# Editing a helical minibinder against a putative Se/S carrier domain

A phenylalanine on a strand is the landmark of this site, with a serine-containing loop and a short helix nearby. It belongs to the target, a putative Se/S carrier protein-like domain-containing protein from Gammaproteobacteria.

Target sequence: MTASAVTAMDYIVTFTSSHFALKAESALKKAGMASRLISAPRAISSQCGFCLLLENCDCQDLANKLELLTVAFSHIYTRQLIDGVKHYAQQD

Starting 66-residue binder: MSIPEILAKLKMFFDAIVEDYYLLVAAAEAGDLRSAQRSKNKVKNNFGGVAYLFEELDKEIERENN

Modelled complex:
């Protein structure tokens, strides 16, 4: 077992509007941070049907980074795959 | 964003709009006005995303013409 499971996680960022999700994806790309537009998982309550997934991201204080990039986001979740099942935890 | 990426995202949005429109129709037929309102709002929201993607497409077509 590795002791470093804390450093890299999947993050999901939700938005009130889908054009904010698209703008956020563009802003993250310019900042060198990979993200992908996905349909919002059913376990996550979202006002729009799309969100951003940041896979395997060492994203300490992601909310602060998004605010510095002037990204209009709603909530941030972590996603973990435990025994083949996806678990989501709201971080804000 | 490349033109193929924009077109793929446009397809994602059109598919979602069609799906939410059918949910809106079904909710309206059932008299479930709360569900109808939610589906209508999602359709309306996604047209905003489509408009944004068309603006990005215009920029990429212009870039390729240079």
């Amino acid at each position: 077992m590795t002791a470093s499971a804390v450093t890299a996680m999947d993050y999901i960022v939700t938005f009130t509007s889908s054009h904010f999700a698209l703008k956020a994806e563009s802003a993250l790309k310019k900042a060198g941070m990979a993200s992908r537009l996905i349909s919002a998982p059913r376990a996550i309550s979202s006002q729009c049907g799309f969100c951003l997934l940041l896979e395997n991201c060492d994203c300490q204080d992601l909310a602060n980074k998004l605010e510095l990039l002037t990204v209009a986001f709603s909530h941030i979740y972590t996603r973990q795959l435990i025994d083949g099942v996806k678990h989501y935890a709201q971080q804000d | 964003m490349s033109i193929p990426e924009i077109l793929a995202k446009l397809k994602m949005f059109f598919d979602a709009i069609v799906e939410d429109y059918y949910l809106l129709v079904a909710a309206a037929e059932a008299g479930d006005l709360r569900s109808a309102q939610r589906s209508k709002n999602k359709v309306k929201n996604n047209f905003g995303g489509v408009a944004y993607l068309f603006e990005e497409l215009d920029k990429e077509i212009e870039r390729e013409n240079n």

None of these binders has been made or assayed, so all structures and outcomes are computed.

At the start, the binder's first helix rests F13 and A16 against that phenylalanine, F50. Binder M12 lies on target L37, and binder K9 forms a salt bridge with target E25. From the binder's second helix, N45 hydrogen-bonds to target T16 and S18, N46 meets target F50, and Y52 and L53 lean on the target helix.

## M12F, G48Y and L53F

With M12F, G48Y and L53F together, predicted binding is much weaker. The original residues lie by target L37, H19 and L22, respectively, and each becomes a larger aromatic. The mutant has no reliable placement on the target, so crowding is only a plausible explanation.

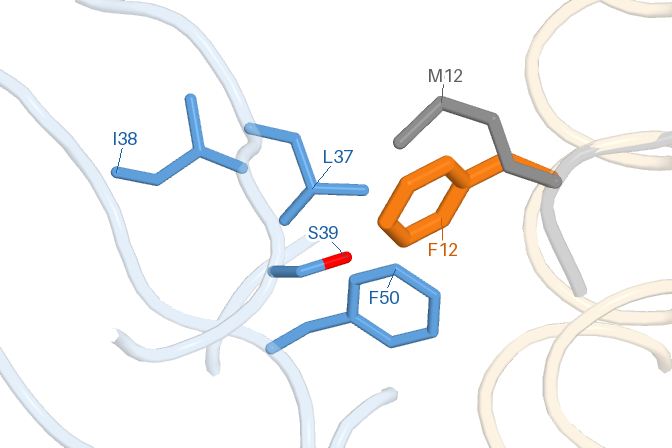
M12F overlaid on the earlier pose, with the old side chain gray, the new one orange, and target L37, I38, S39 and F50 blue. Here and below, any dashes link polar atoms that lie close in one sampled model; the text follows the consensus of the predictions, so the two can differ.

## M12I and N45T

The calculation strongly disfavors M12I with N45T. Binder position 12 moves from target L37 to F50. Meanwhile, threonine loses the asparagine's hydrogen bonds to target T16 and S18 and only grazes that region. Its shorter reach is a likely cause, though the edits are not separated.

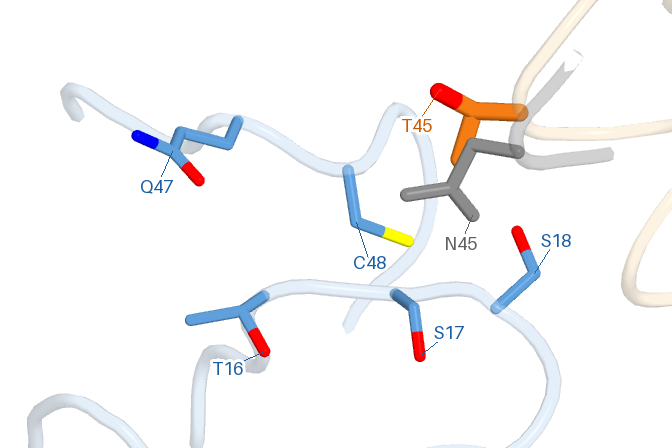
N45T beside target T16, S17, S18, Q47 and C48.

## M12V, N45Q and G49T

Combining M12V, N45Q and G49T is predicted to diminish binding sharply. These edits shorten the side chain on target L37, lengthen the amide bonded to target S18, and add bulk next to the target helix. No dependable complex emerges to show which matters most.

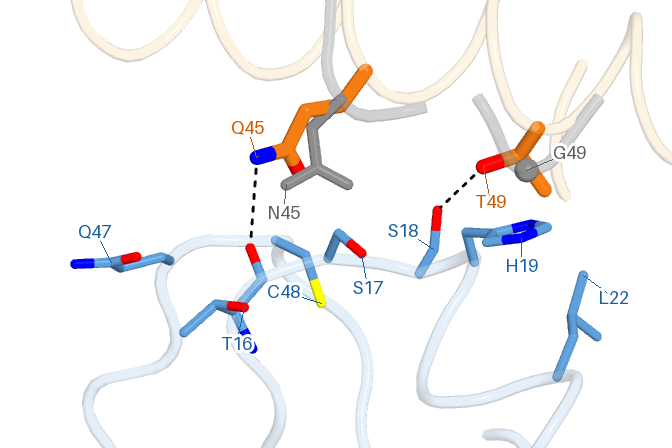
N45Q and G49T near target S18, H19, L22 and C48.

## A8E

A8E leaves predicted binding about the same. Neither alanine nor glutamate at this first-helix position keeps contact with the target, so the added charge has no evident partner there. The edit is not kept.

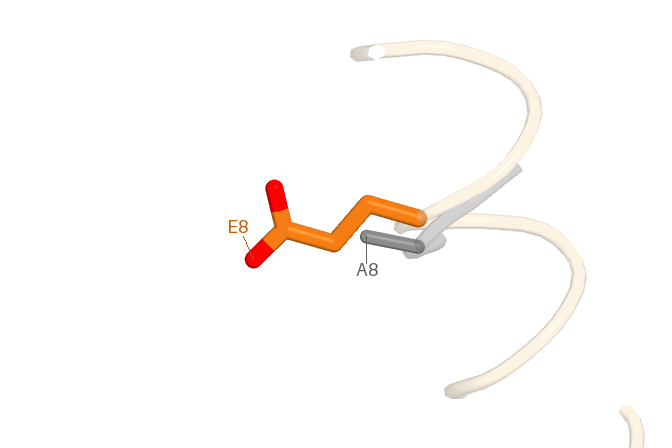
A8E, with no target residue close enough to draw.

## M12H and N45S

Predicted binding is far weaker for M12H plus N45S. Histidine gives up methionine's contact with target L37 and merely brushes F50. Serine still hydrogen-bonds to target S18 but loses the bond to T16 and the packing on S17 and C48, suggesting it only partly replaces asparagine.

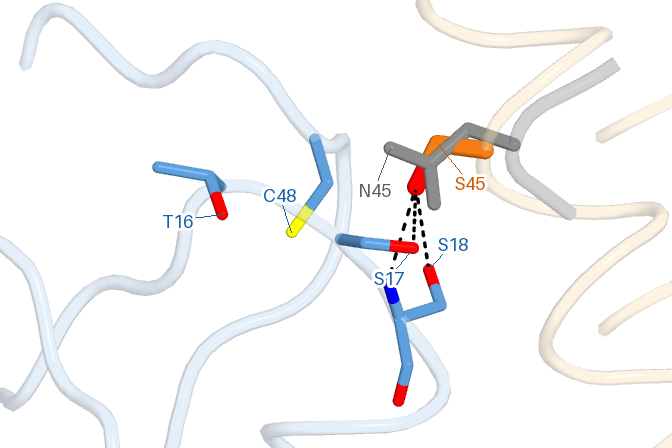
N45S with target T16, S17, S18 and C48.

## F13W, A16F and Y52Q

The F13W, A16F and Y52Q mutant is heavily disfavored. It enlarges both first-helix residues facing target F50 and removes the ring lying across target H19, K23 and L22. Crowding or lost packing could be responsible, but the modelled arrangement is too uncertain to tell.

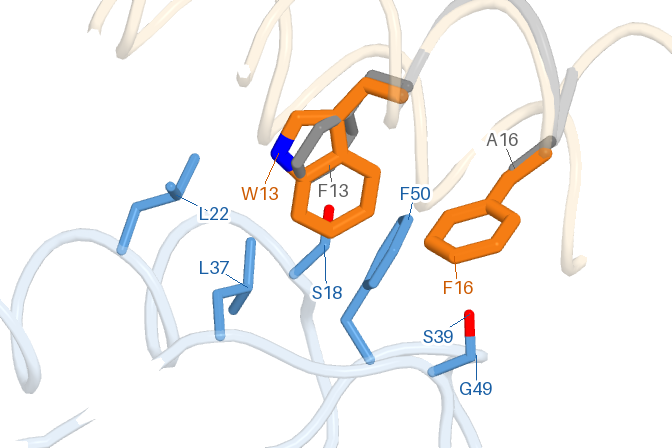
F13W and A16F overlaid on the earlier pose, near target S18, L22, L37 and F50.

## F13V and V18I

F13V with V18I is predicted to boost binding. Where phenylalanine touches target S18, L22, L37 and F50, valine touches only F50. Binder position 18 makes no lasting contact either way.

The polar contacts also rearrange. Binder N45 trades its earlier bonds with target S18 for a backbone-to-backbone one and gains a bond to the target's Q47 backbone, while binder N46 gains one to the C48 backbone. The smaller residue may let the second helix settle differently. Both edits are carried forward into the best design so far.

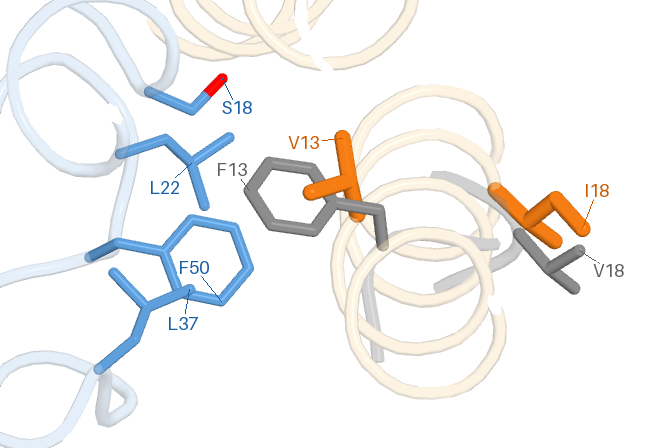
F13V and V18I, with target S18, L22, L37 and F50.

## N45D

N45D makes predicted binding weaker. Aspartate bonds to target S18 but loses the backbone bonds to T16 and Q47, perhaps because its side chain cannot donate to a carbonyl. Binder N46 loses target C48 and F50, and binder M12 also leaves F50. A new salt bridge from binder E5 to target K29 does not make up the difference.

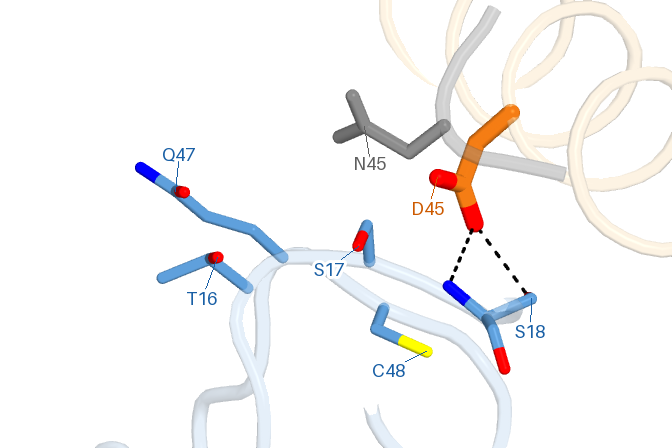
N45D among target T16, S17, S18, Q47 and C48.

## G49T

On its own, G49T is strongly disfavored by the calculation. This second-helix glycine sits close enough to hydrogen-bond to target S18 through its backbone. A branched side chain probably blocks that approach, and the mutant finds no convincing fit.

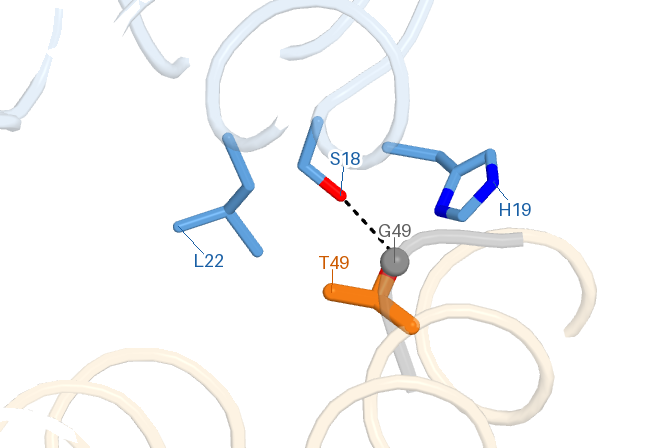
G49T facing target S18, H19 and L22.

## A16F, L23D and R34K

Much weaker binding is predicted for A16F, L23D and R34K together. The new ring keeps target F50 and adds S39, while the other edited positions stay off the interface, so the contacts do not explain the drop. Replacing leucine with aspartate might destabilize the binder's first helix.

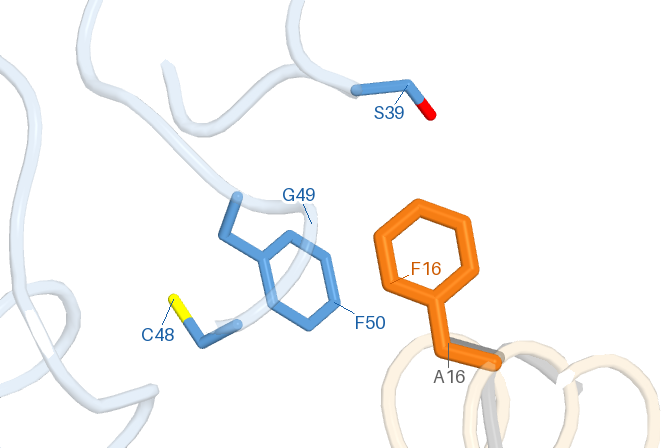
A16F near target S39, C48, G49 and F50.

## V13I, A16F and V43I

The calculation favors V13I, A16F and V43I, and all three join the best design so far. Binder I13 stays on target F50, and F16 extends alanine's contact from target F50 to C48 and G49. Binder position 43 remains off the interface.

The broader hydrophobic cover may outweigh the loss of binder N46 packing on target F50 and of the bond from binder G49 to target S18. Still, A16F also appears in two disfavored mutants, so it cannot take the credit alone.

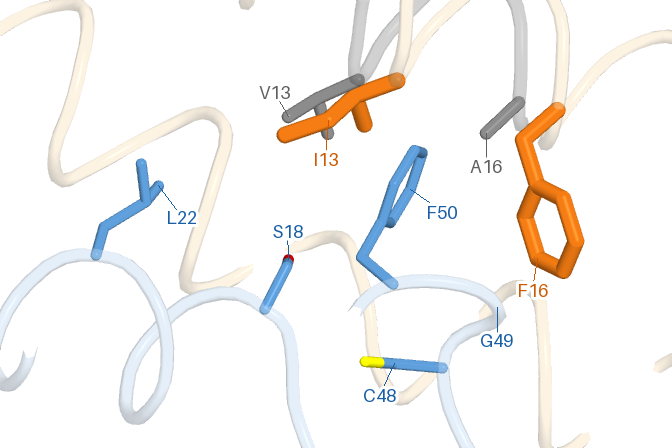
A16F and V13I with target S18, L22, C48, G49 and F50.

## G48S and F54L

Pairing G48S with F54L is predicted to diminish binding greatly. Glycine only skims target H19, whereas serine presses against it and hydrogen-bonds to target S17. Binder N46 gains contacts too, although binder F16 loses target C48, and position 54 stays clear of the target. These contacts offer no clear explanation.

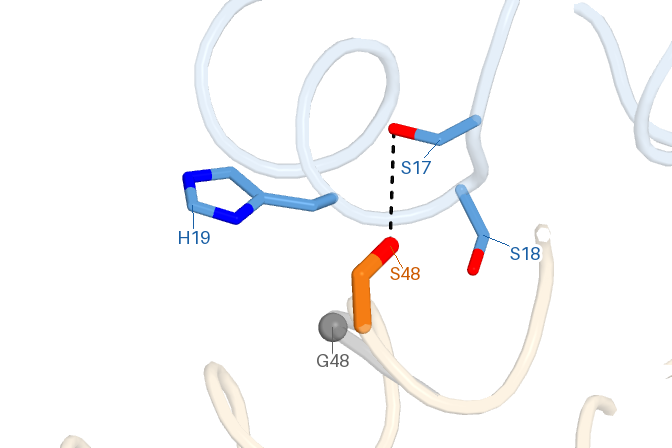
G48S beside target S17, S18 and H19.

## G49R

G49R gives far weaker predicted binding. The glycine lightly touches target S18, H19 and L22, and with arginine there the binder cannot be placed reliably. As with threonine, lack of room is the likely reason.

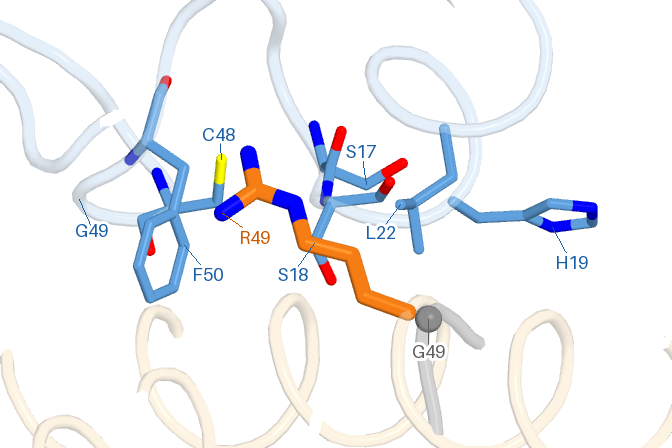
G49R overlaid on the earlier pose, near target S18, H19, L22 and F50.

## R34K

Predicted binding is essentially unchanged by R34K. The swap preserves a positive charge on the second helix, outside the interface. Binder N46 regains contact with target F50 without evident benefit, and the edit is dropped.

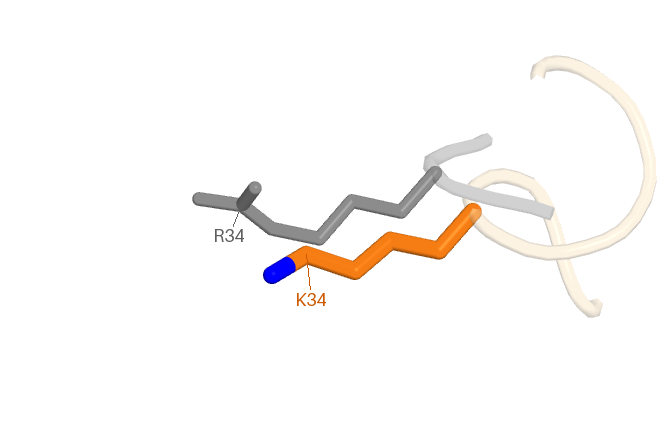
R34K, with no target residue within drawing range.

## D20Q

D20Q makes predicted binding stronger and is carried forward. Neither residue at this first-helix position holds a contact with the target, so the interface does not account for the gain. Removing a negative charge could help longer-range electrostatics, and glutamine generally suits a helix better than aspartate.

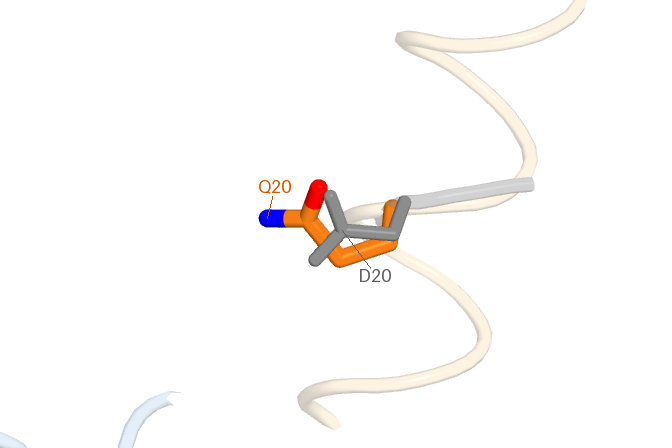
D20Q, with no target residue near enough to show.

## I13E

I13E is heavily disfavored. Glutamate keeps isoleucine's contact with target F50 and hydrogen-bonds to target S18, while binder N46 swaps its side-chain bond to S18 for a backbone one. Partly burying a carboxylate beside the ring probably costs more than the new bonds return.

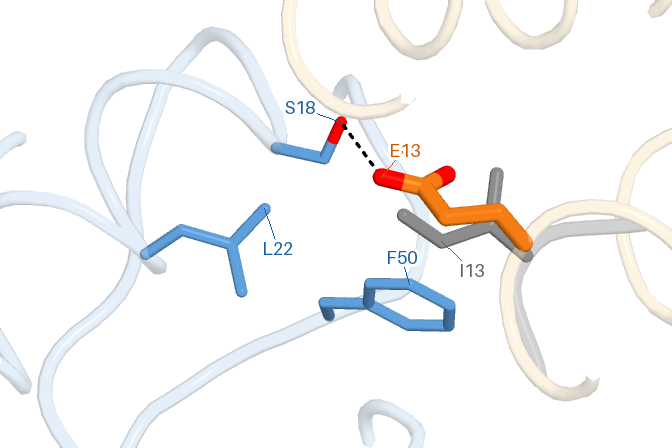
I13E near target S18, L22 and F50.

## K42Q and N46M

For K42Q with N46M, predicted binding is much weaker. Lysine scarcely reaches the target loop, while glutamine bonds to its backbone at S46 and G49. Methionine lies against target S18, G49 and F50 but gives up asparagine's side-chain bonds to S18 and C48. Binder M12 also loses target I38, and binder F16 and N45 lose target C48. Disrupting the polar network may be the cause, though neither edit is tried alone.

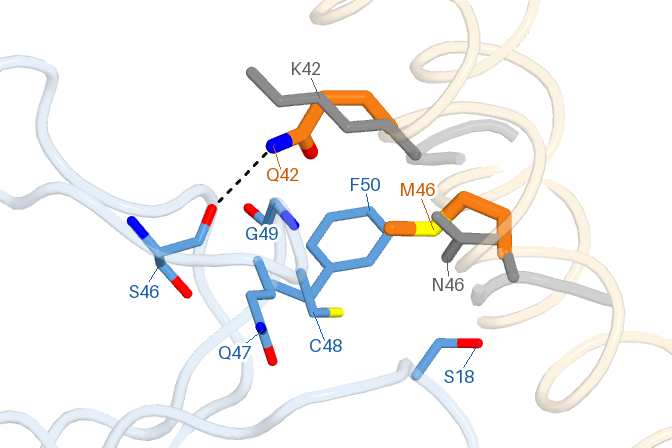
N46M and K42Q with target S18, S46, Q47, C48, G49 and F50.

## M12V and G49S

M12V with G49S is predicted to diminish binding severely. Valine lacks the reach of the methionine spanning target L37, I38 and F50, and serine adds a side chain close to the target helix. Without a trustworthy model of the complex, either could be responsible.

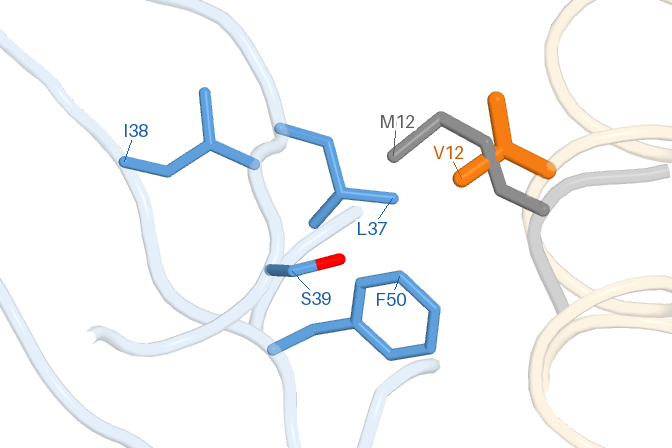
M12V beside target L37, I38, S39 and F50.

## F13I, A16F, V18I, D20Q and V43I together

The best design overall carries these five edits relative to the start. Its predicted binding is much stronger, and its interface is modelled with confidence.

Final sequence: MSIPEILAKLKMIFDFIIEQYYLLVAAAEAGDLRSAQRSKNKIKNNFGGVAYLFEELDKEIERENN

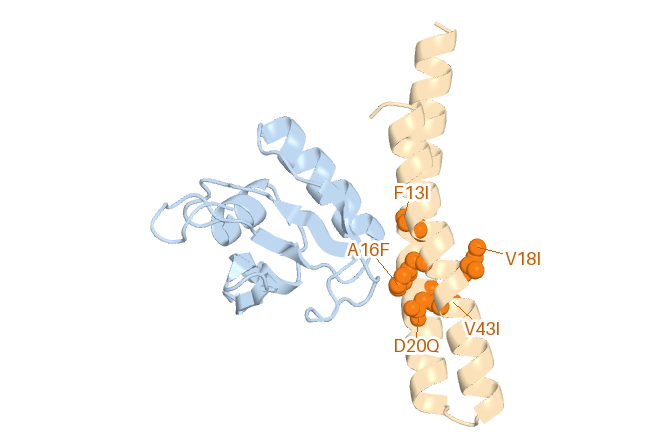
The final complex, with the target pale blue, the binder pale orange, and side chains that differ from the start as orange spheres.

## What this target wants

The predictions favor hydrophobic cover for target F50 from the binder's first helix: a long methionine at 12, a medium aliphatic residue at 13 and, in that setting, phenylalanine at 16. On the second helix they favor asparagines at 45 and 46, whose amides suit the target's Q47 and C48 backbone beside S18, and glycine at 49.

The binder's K9 salt bridge to target E25 and the packing of Y52 and L53 on the target helix are retained, though none is probed alone. Away from the interface, glutamine is favored over aspartate at binder position 20.

On the binder, the predictions argue against a negative charge at 13 or 45 and against adding a side chain at 49. Every mutant replacing M12, N46 or G48 is also disfavored, though always alongside other edits. Extra contacts alone are a poor guide, since several mutants gain them and still have weaker predicted binding.